# Designing a nanobody against a DUF6908 protein

Our target is a DUF6908 domain-containing protein from Paenibacillus.

Target sequence: MDGKTRYDRINELLGGNLRNMFVEGGHTKLVSKPYMDLSIEVIGPNVISLTHYYELNGDLVPDPDMEVIIHLEEETAEALSYQDTYVYRRVDDDGKVDERAKRELNYFLGVWLNNLKEQGFTYENRVL

Starting nanobody: QVQLQESGGGLVMTGGSLRLSCAVSGRTDDTNAMAWFRQAPGKEREFVSGMNLLIDTTYSADSVKDRFTISRDKTKNTVYLQMNSLKPEDTAVYYCAADNGKQIGGIPLPSRYDYWGQGTQVTVSS

Folding the sequences together gives this model.
């Protein structure tokens, strides 16, 4: 899955509102039972998080949480980081690109976006 | 369509080592994660160690992280659990598990996995 396809899939999840999300700020929560809820949130300049949550002992646990940079002019999206309870991986490590992390995390993001589509996550399923 | 068969369990003395094997057969191109779980009598099944196959990363529960190592031999389609410095509290039935490629996240959660082996007994004696 290339950067343009990742961008398009994220934009579809947001009902075509990805650009507006950076202007207005905010958070979108999508639900598709029985799958874990998906949160999409602006966390910085041109950066969003994609996060699944599950509940453990009354607490919400983010697993996974990915930071994604959005290149609005090119209409592309790239993974910046991956985090879960055990592991934290970044594409940029101390100013140097980790090429293995870049390849693996973008592959992971692609698989995730395909699964979200197959699992029926859509903008119509958002929680206000 | 994934089938899992564990082997390598047995009786071992405290401080000893065992290597468990999980032979994987059937269609494996859709698998995102594999893991080892264990269950002692009267206890719930607990996470031991796992692999995120999408990012080639391994995970271990805190109770085993310096003693147990998960690995994969892609050419033999086999997953291993190397268990060192075994303790009596490691006594349990050990299960290999794999998902069906439909889920992301939650590597330590038993509900994450669709395919399970029959289990292999590990007994650590004093």
């Amino acid at each position: 899955m290339d950067g343009k396809t990742r961008y398009d899939r994220i934009n579809e999840l947001l009902g075509g509102n990805l650009r507006n999300m950076f202007v207005e700020g905010g958070h979108t929560k999508l639900v598709s039972k029985p799958y874990m809820d998906l949160s999409i949130e602006v966390i910085g300049p041109n950066v969003i998080s994609l996060t699944h949550y599950y509940e453990l002992n009354g607490d919400l646990v983010p697993d996974p949480d990915m930071e994604v940079i959005i290149h609005l002019e090119e209409e592309t999206a790239e993974a910046l980081s991956y985090q879960d309870t055990y592991v934290y991986r970044r594409v940029d490590d101390d100013g140097k690109v980790d090429e293995r992390a870049k390849r693996e995390l973008n592959y992971f993001l692609g698989v995730w976006l395909n699964n979200l589509k197959e699992q029926g996550f859509t903008y119509e399923n958002r929680v206000l | 369509q994934v089938q899992l068969q564990e082997s390598g369990g047995g009786l071992v003395m405290t401080g000893g080592s065992l290597r468990l094997s999980c032979a994987v057969s059937g269609r494996t191109d859709d698998t995102n994660a594999m893991a080892w779980f264990r269950q002692a009598p009267g206890k719930e099944r607990e996470f031991v160690s796992g692999m995120n196959l999408l990012i080639d990363t391994t995970y271990s529960a805190d109770s085993v992280k310096d003693r147990f190592t998960i690995s994969r031999d892609k050419t033999k389609n086999t997953v291993y659990l190397q268990m060192n410095s075994l303790k009596p509290e490691d006594t349990a039935v050990y299960y290999c598990a794999a998902d069906n490629g439909k889920q992301i996240g939650g590597i330590p959660l038993p509900s994450r996995y669709d395919y399970w082996g029959q289990g292999t007994q590990v007994t650590v004696s004093s």

Every structure and every change in binding that follows comes from calculation, with no measurement behind it.

## The loops around the target's Phe108

We begin with alanine in place of both Ile55 and Gly105, numbering straight along the nanobody chain. Ile55, in CDR2, rests against the target's Tyr82, Glu104 and Phe108 and makes a backbone hydrogen bond to its Arg89. Gly105, in CDR3, grazes target Asp63 and Pro64. Computed binding goes far down relative to the parent, our best design so far. No reliable pose emerges, so lost hydrophobic packing is only a guess.

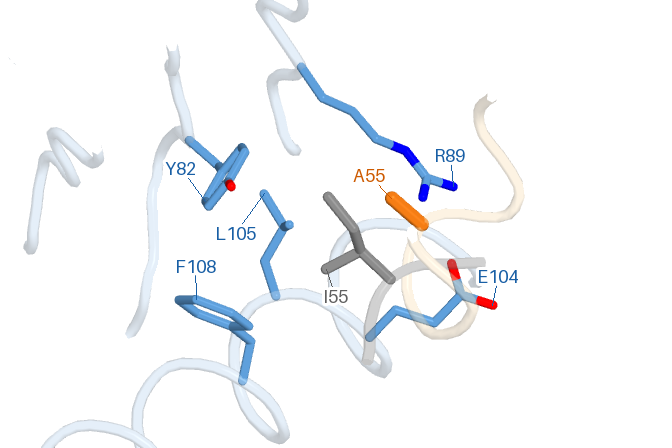
Alanine (orange) in place of Ile55 (gray), with target Tyr82, Arg89, Glu104 and Phe108 in blue. Here and below, any dashes link polar atoms that lie close in one sampled model; the text goes by what most predictions agree on, which may be fewer bonds.

Now take glycine in place of Leu54 and histidine in place of Thr57, both in CDR2. The leucine lies on target Phe108 and Val111, the threonine on target Val87. Computed binding goes down. His57 reaches the target's Val87 and Arg89, but Gly54 merely brushes its Tyr107, and Ile55 loses its hydrogen bond. Uncovering a hydrophobic patch probably contributes.

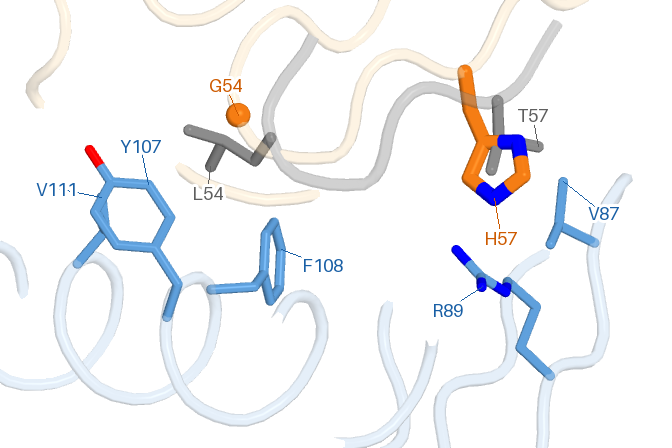
Glycine in place of Leu54 and histidine in place of Thr57, near target Val87, Arg89 and Phe108.

In CDR3, Ile104 nestles against target Pro64, Phe108 and Trp112. With leucine in its place and aspartate in place of neighbouring Gly105, computed binding goes down steeply. The pose is uncertain, though an acid beside target Asp63 could be repelled.

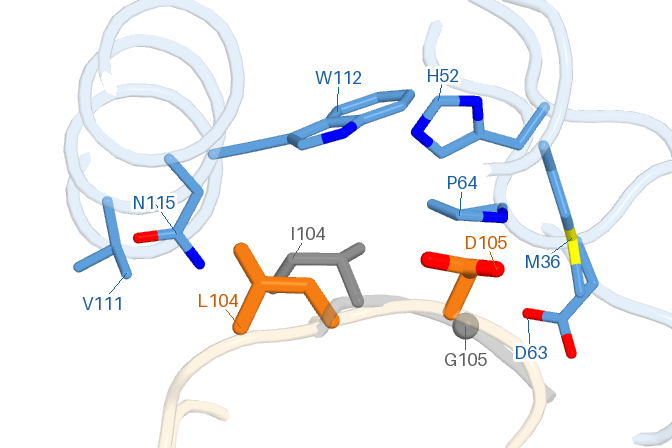
Leucine in place of Ile104 and aspartate in place of Gly105, near target Asp63, Pro64 and Trp112.

What about lysine in place of Ile104 and arginine in place of Gly105, at that same patch? Again computed binding goes far down, with no dependable pose. Long, charged side chains may fit poorly against those nonpolar rings.

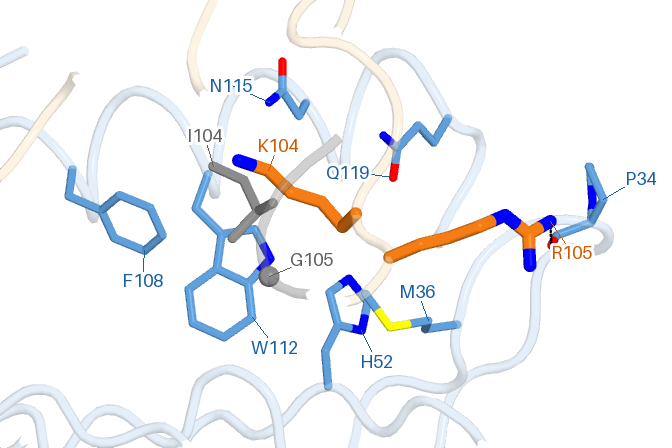
Lysine in place of Ile104 and arginine in place of Gly105, near target Met36, Phe108 and Trp112.

## From the target's Tyr86 across to Gln119

Next comes leucine in place of both Asn32 and Pro108. Asn32, in CDR1, skims target Val111 and Asn115, while Pro108, in CDR3, leans on target Tyr86. Computed binding holds about level, and the parent stays. The leucines keep the same partners, suggesting some tolerance at both sites.

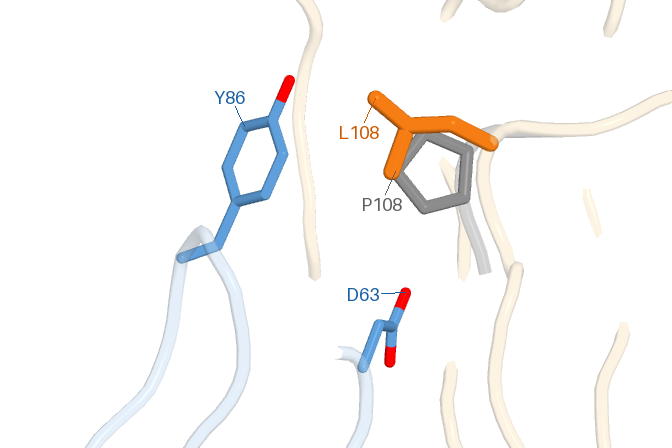
Leucine in place of Pro108, near target Asp63 and Tyr86.

Consider tyrosine in place of Ile55, beside target Tyr82 and Phe108, with serine in place of Lys102. This CDR3 lysine forms a salt bridge with the target's Glu118 and a backbone hydrogen bond to its Gln119. Computed binding goes down sharply. The ring may be too bulky, but we have no trustworthy pose to check.

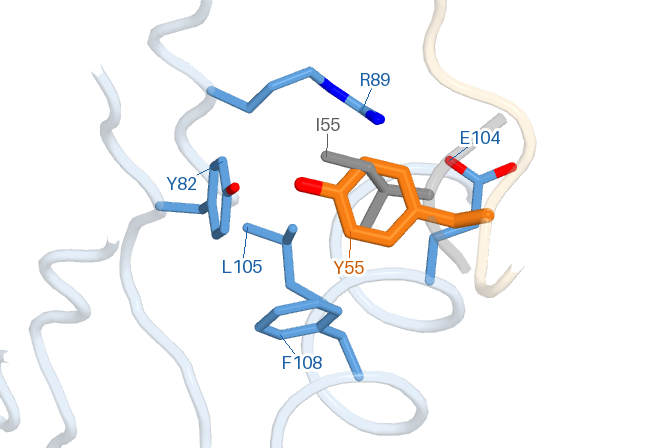
Tyrosine in place of Ile55, near target Tyr82, Glu104 and Phe108.

Methionine in place of Thr58, a CDR2 residue grazing target Val87, comes with isoleucine in place of Gly105, beside target Asp63 and Pro64. Here computed binding goes down. Met58 finds no lasting partner, Ile105 only skims Pro64, and the binder's Gly106 loses its backbone hydrogen bond to Asp63. A branched side chain may distort the loop.

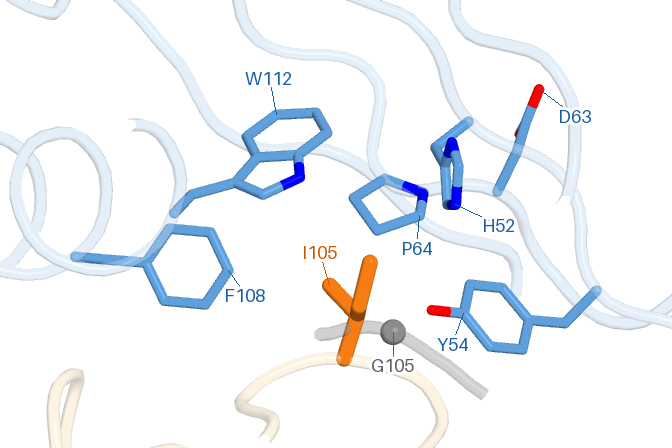
Isoleucine in place of Gly105, near target Asp63 and Pro64.

Suppose we put valine in place of that same Gly105, and tryptophan in place of Pro108, which rests on target Tyr86. Computed binding goes a long way down. No convincing pose remains, and crowding at either position is plausible.

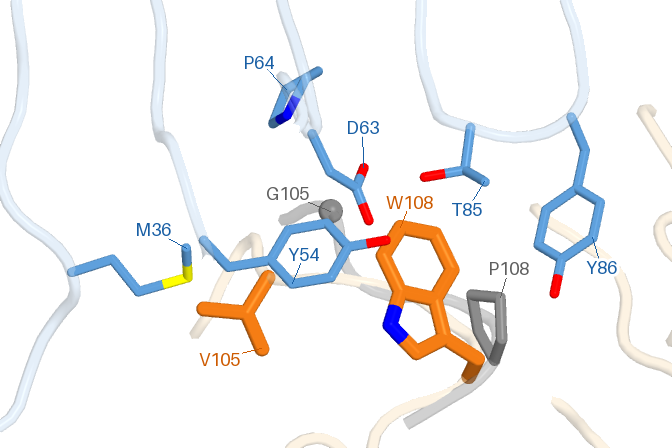
Valine in place of Gly105 and tryptophan in place of Pro108, near target Asp63, Pro64 and Tyr86.

Another variant has phenylalanine in place of Leu54, on target Phe108 and Val111, and tyrosine in place of Lys102, the partner of target Glu118. This sends computed binding far down. Without a settled pose, contacts cannot tell us why.

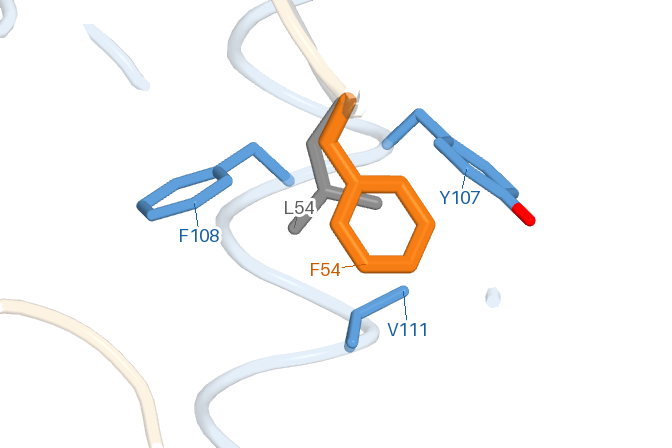
Phenylalanine in place of Leu54, near target Tyr107, Phe108 and Val111.

In CDR3, Gln103 lightly touches target Asn115, as Gly105 does target Asp63 and Pro64. With tyrosine in place of Gln103 and lysine in place of Gly105, computed binding goes down heavily, leaving no clear pose. The loop may need glycine's small size or flexibility, though no variant changes it alone.

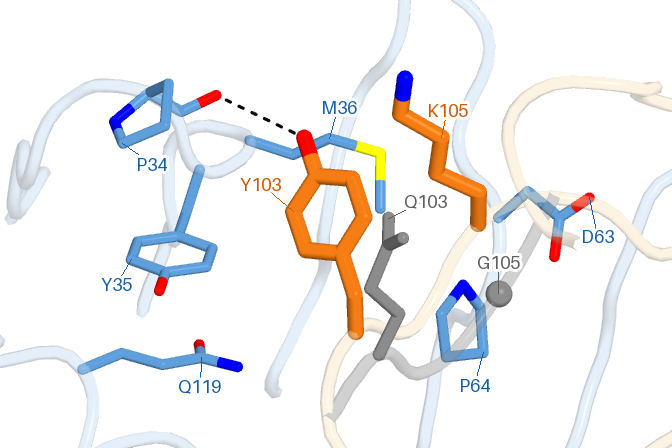
Tyrosine in place of Gln103 and lysine in place of Gly105, near target Tyr35, Asp63 and Pro64.

## Along the target's helix

Now we put asparagine in place of Asp56, in CDR2, and glutamine in place of Lys102. The old residues form salt bridges with target Arg100 and Glu118, respectively. Computed binding goes up, and this variant becomes the parent. Both bridges disappear, but Asn56 hydrogen-bonds to target Glu104 and Gln102 keeps the backbone bond to target Gln119. Perhaps an amide suits the vicinity of Glu104 better than an acid, although either substitution could be responsible.

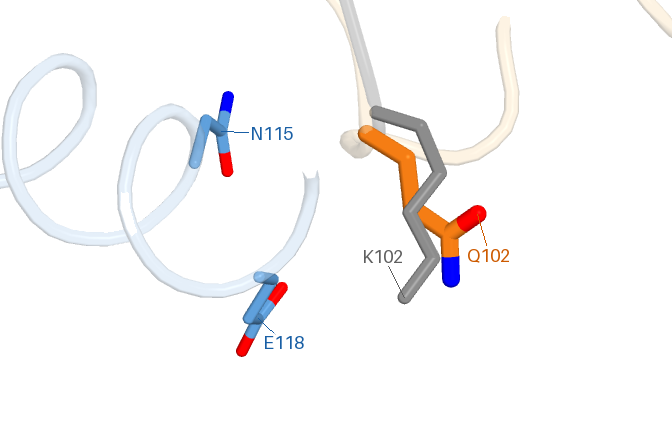
Glutamine in place of Lys102, near target Asn115 and Glu118.

In this parent's CDR3, Gly101 just reaches target Asn115, and Leu109 sits against target Tyr54. Given arginine in place of Gly101 and isoleucine in place of Leu109, computed binding goes down. Arg101 makes a backbone hydrogen bond to Asn115 and Ile109 retains the packing, so the contacts leave the loss unexplained.

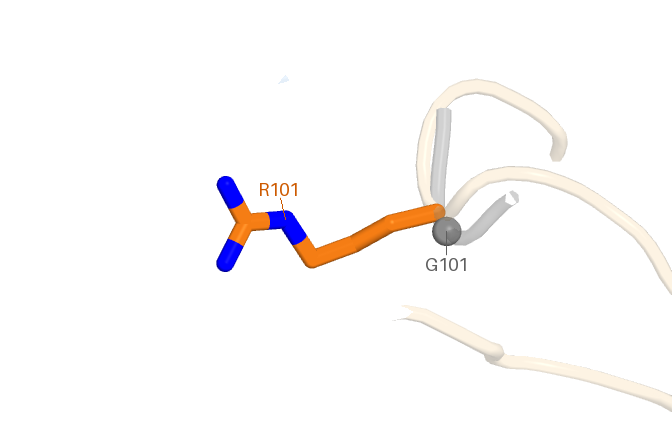
Arginine in place of Gly101, with no target residue near enough to draw.

Take serine in place of Leu54, which now covers target Tyr107, Phe108 and Val111, and tryptophan in place of Tyr59. This CDR2 tyrosine lies along target Asp84, Tyr86 and Val87, hydrogen-bonding to the aspartate. Computed binding goes far down, and no credible pose is found. Losing leucine's nonpolar surface or tyrosine's hydroxyl could each matter.

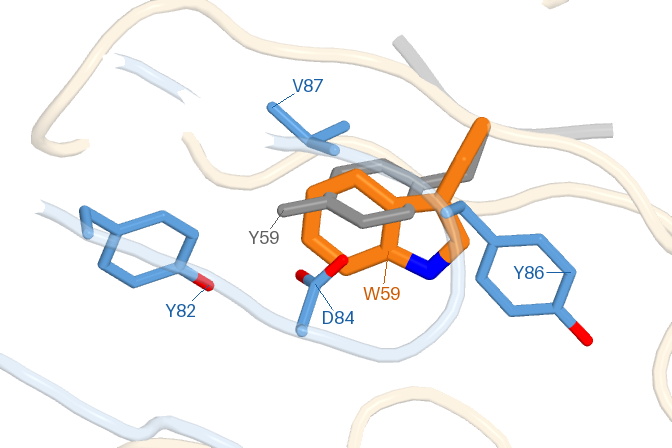
Tryptophan in place of Tyr59, near target Asp84, Tyr86 and Val87.

## Around the target's Asp63 and Pro64

Here we have aspartate in place of Gln103, which brushes target Asn115 and Gln119, and isoleucine in place of Gly106, whose backbone bonds to target Asp63. Computed binding goes down steeply. That bond disappears, as does Leu54's packing on target Tyr107, while Asp103 only grazes target Met36 and Asn115. The binder's Ile55, Ile104 and Ile107 gain packing, apparently too little to compensate.

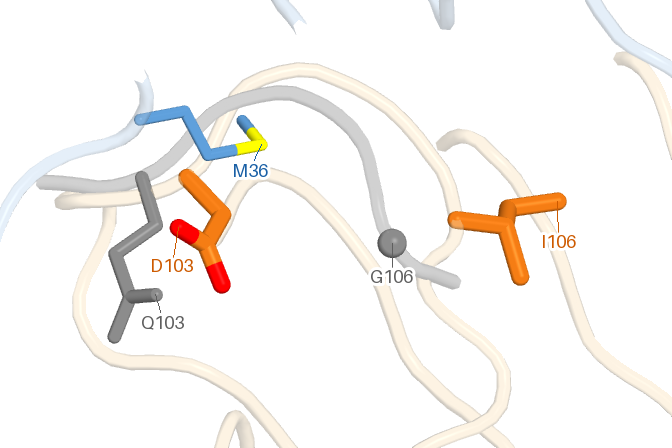
Isoleucine in place of Gly106 and aspartate in place of Gln103, near target Met36, with the old binder overlaid on the new pose.

Lysine returns in place of Gln102, which bonds to target Gln119, alongside tyrosine in place of Ile104, on target Pro64, Phe108 and Trp112. Computed binding goes far down. Yet the salt bridge to target Glu118 is back, and Tyr104 adds packing on target His52 and a hydrogen bond to target Asn115. The contacts do not explain this, though fitting the ring may impose strain.

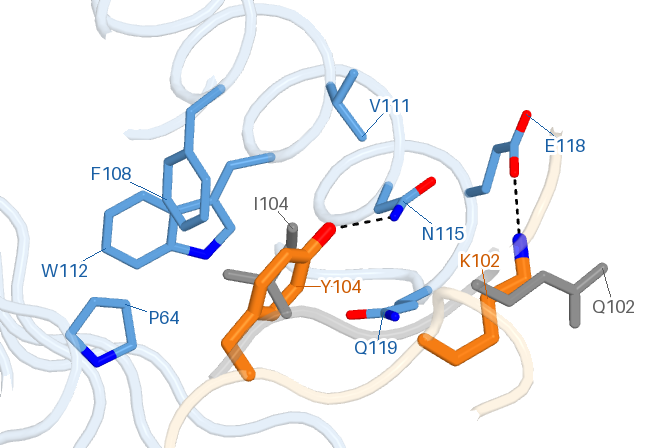
Tyrosine in place of Ile104 and lysine in place of Gln102, near target Trp112, Asn115 and Glu118.

What about arginine in place of Gly106, the partner of target Asp63, with asparagine in place of Asp114, a CDR3 residue lacking steady target contact? Computed binding goes up, and both substitutions carry forward. Arg106 keeps the backbone bond and adds packing against target Met36 and Tyr54, a likely source of the gain. Asn114 stays off the interface, but removing a charge might also help.

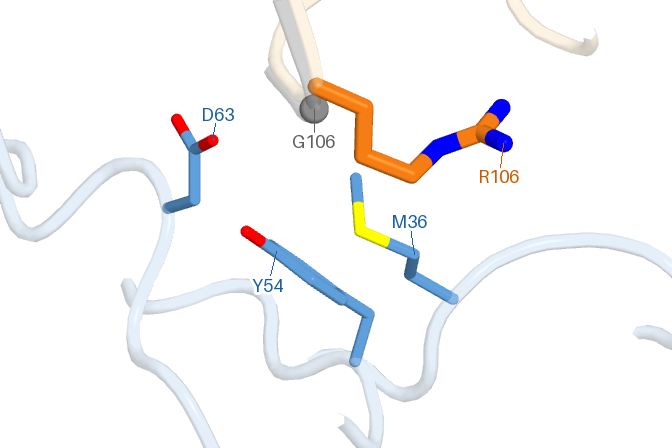
Arginine in place of Gly106, near target Met36, Tyr54 and Asp63.

## The helix's hydrophobic face

We turn to methionine in place of Leu54, on target Tyr107, Phe108 and Val111, and glutamine in place of Asn56, hydrogen-bonded to target Glu104. Down goes computed binding. Met54 keeps the same neighbours, while Gln56 touches Glu104 without the bond. The longer amide may be misaligned, or flexible methionine harder to hold still.

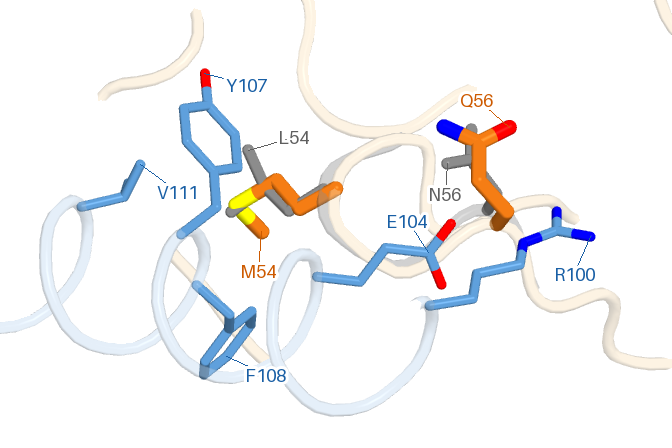
Methionine in place of Leu54 and glutamine in place of Asn56, near target Glu104, Tyr107 and Phe108.

Now consider serine in place of Thr57, on target Val87, and valine in place of Ile104, currently against target His52, Pro64, Phe108 and Trp112. Computed binding goes up, giving a new parent. The smaller residues keep all those partners except His52. Valine may fit more comfortably, though we cannot separate its effect from serine's.

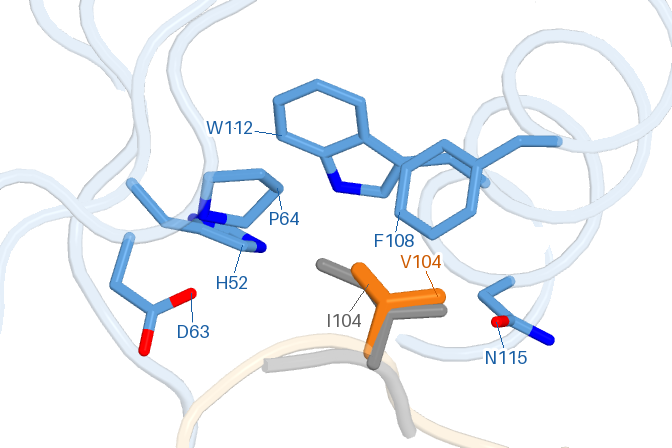
Valine in place of Ile104, near target His52, Pro64, Phe108 and Trp112.

## The interface as a whole

That variant is the best overall, with computed binding far above the start and a confidently predicted interface. It carries Asn56, Ser57, Gln102, Val104, Arg106 and Asn114.

Final nanobody: QVQLQESGGGLVMTGGSLRLSCAVSGRTDDTNAMAWFRQAPGKEREFVSGMNLLINSTYSADSVKDRFTISRDKTKNTVYLQMNSLKPEDTAVYYCAADNGQQVGRIPLPSRYNYWGQGTQVTVSS

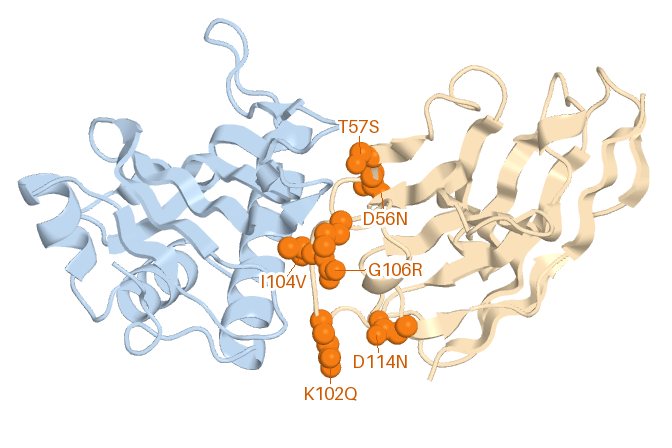
The final complex, with the target pale blue, the binder pale orange and the changed side chains as orange spheres.

So what does this target want? Substitutions come in pairs, so single-position advice is tentative. The predictions favor moderately sized aliphatic residues around target Phe108: the binder's Leu54, Ile55 and Val104. Around that core they favor an asparagine at 56 bonding to target Glu104, Tyr59 bonding to target Asp84, a small side chain at 57 and neutral glutamine at 102. In CDR3 they also favor Gly105, an arginine at 106 that adds packing while preserving the backbone bond to target Asp63, and nonpolar residues at 108 and 109 against target Tyr86 and Tyr54.

They argue against aromatic rings at binder positions 54, 55 and 104, very small residues at 54 or 55, charge at 104, and any of the side chains tried at 105.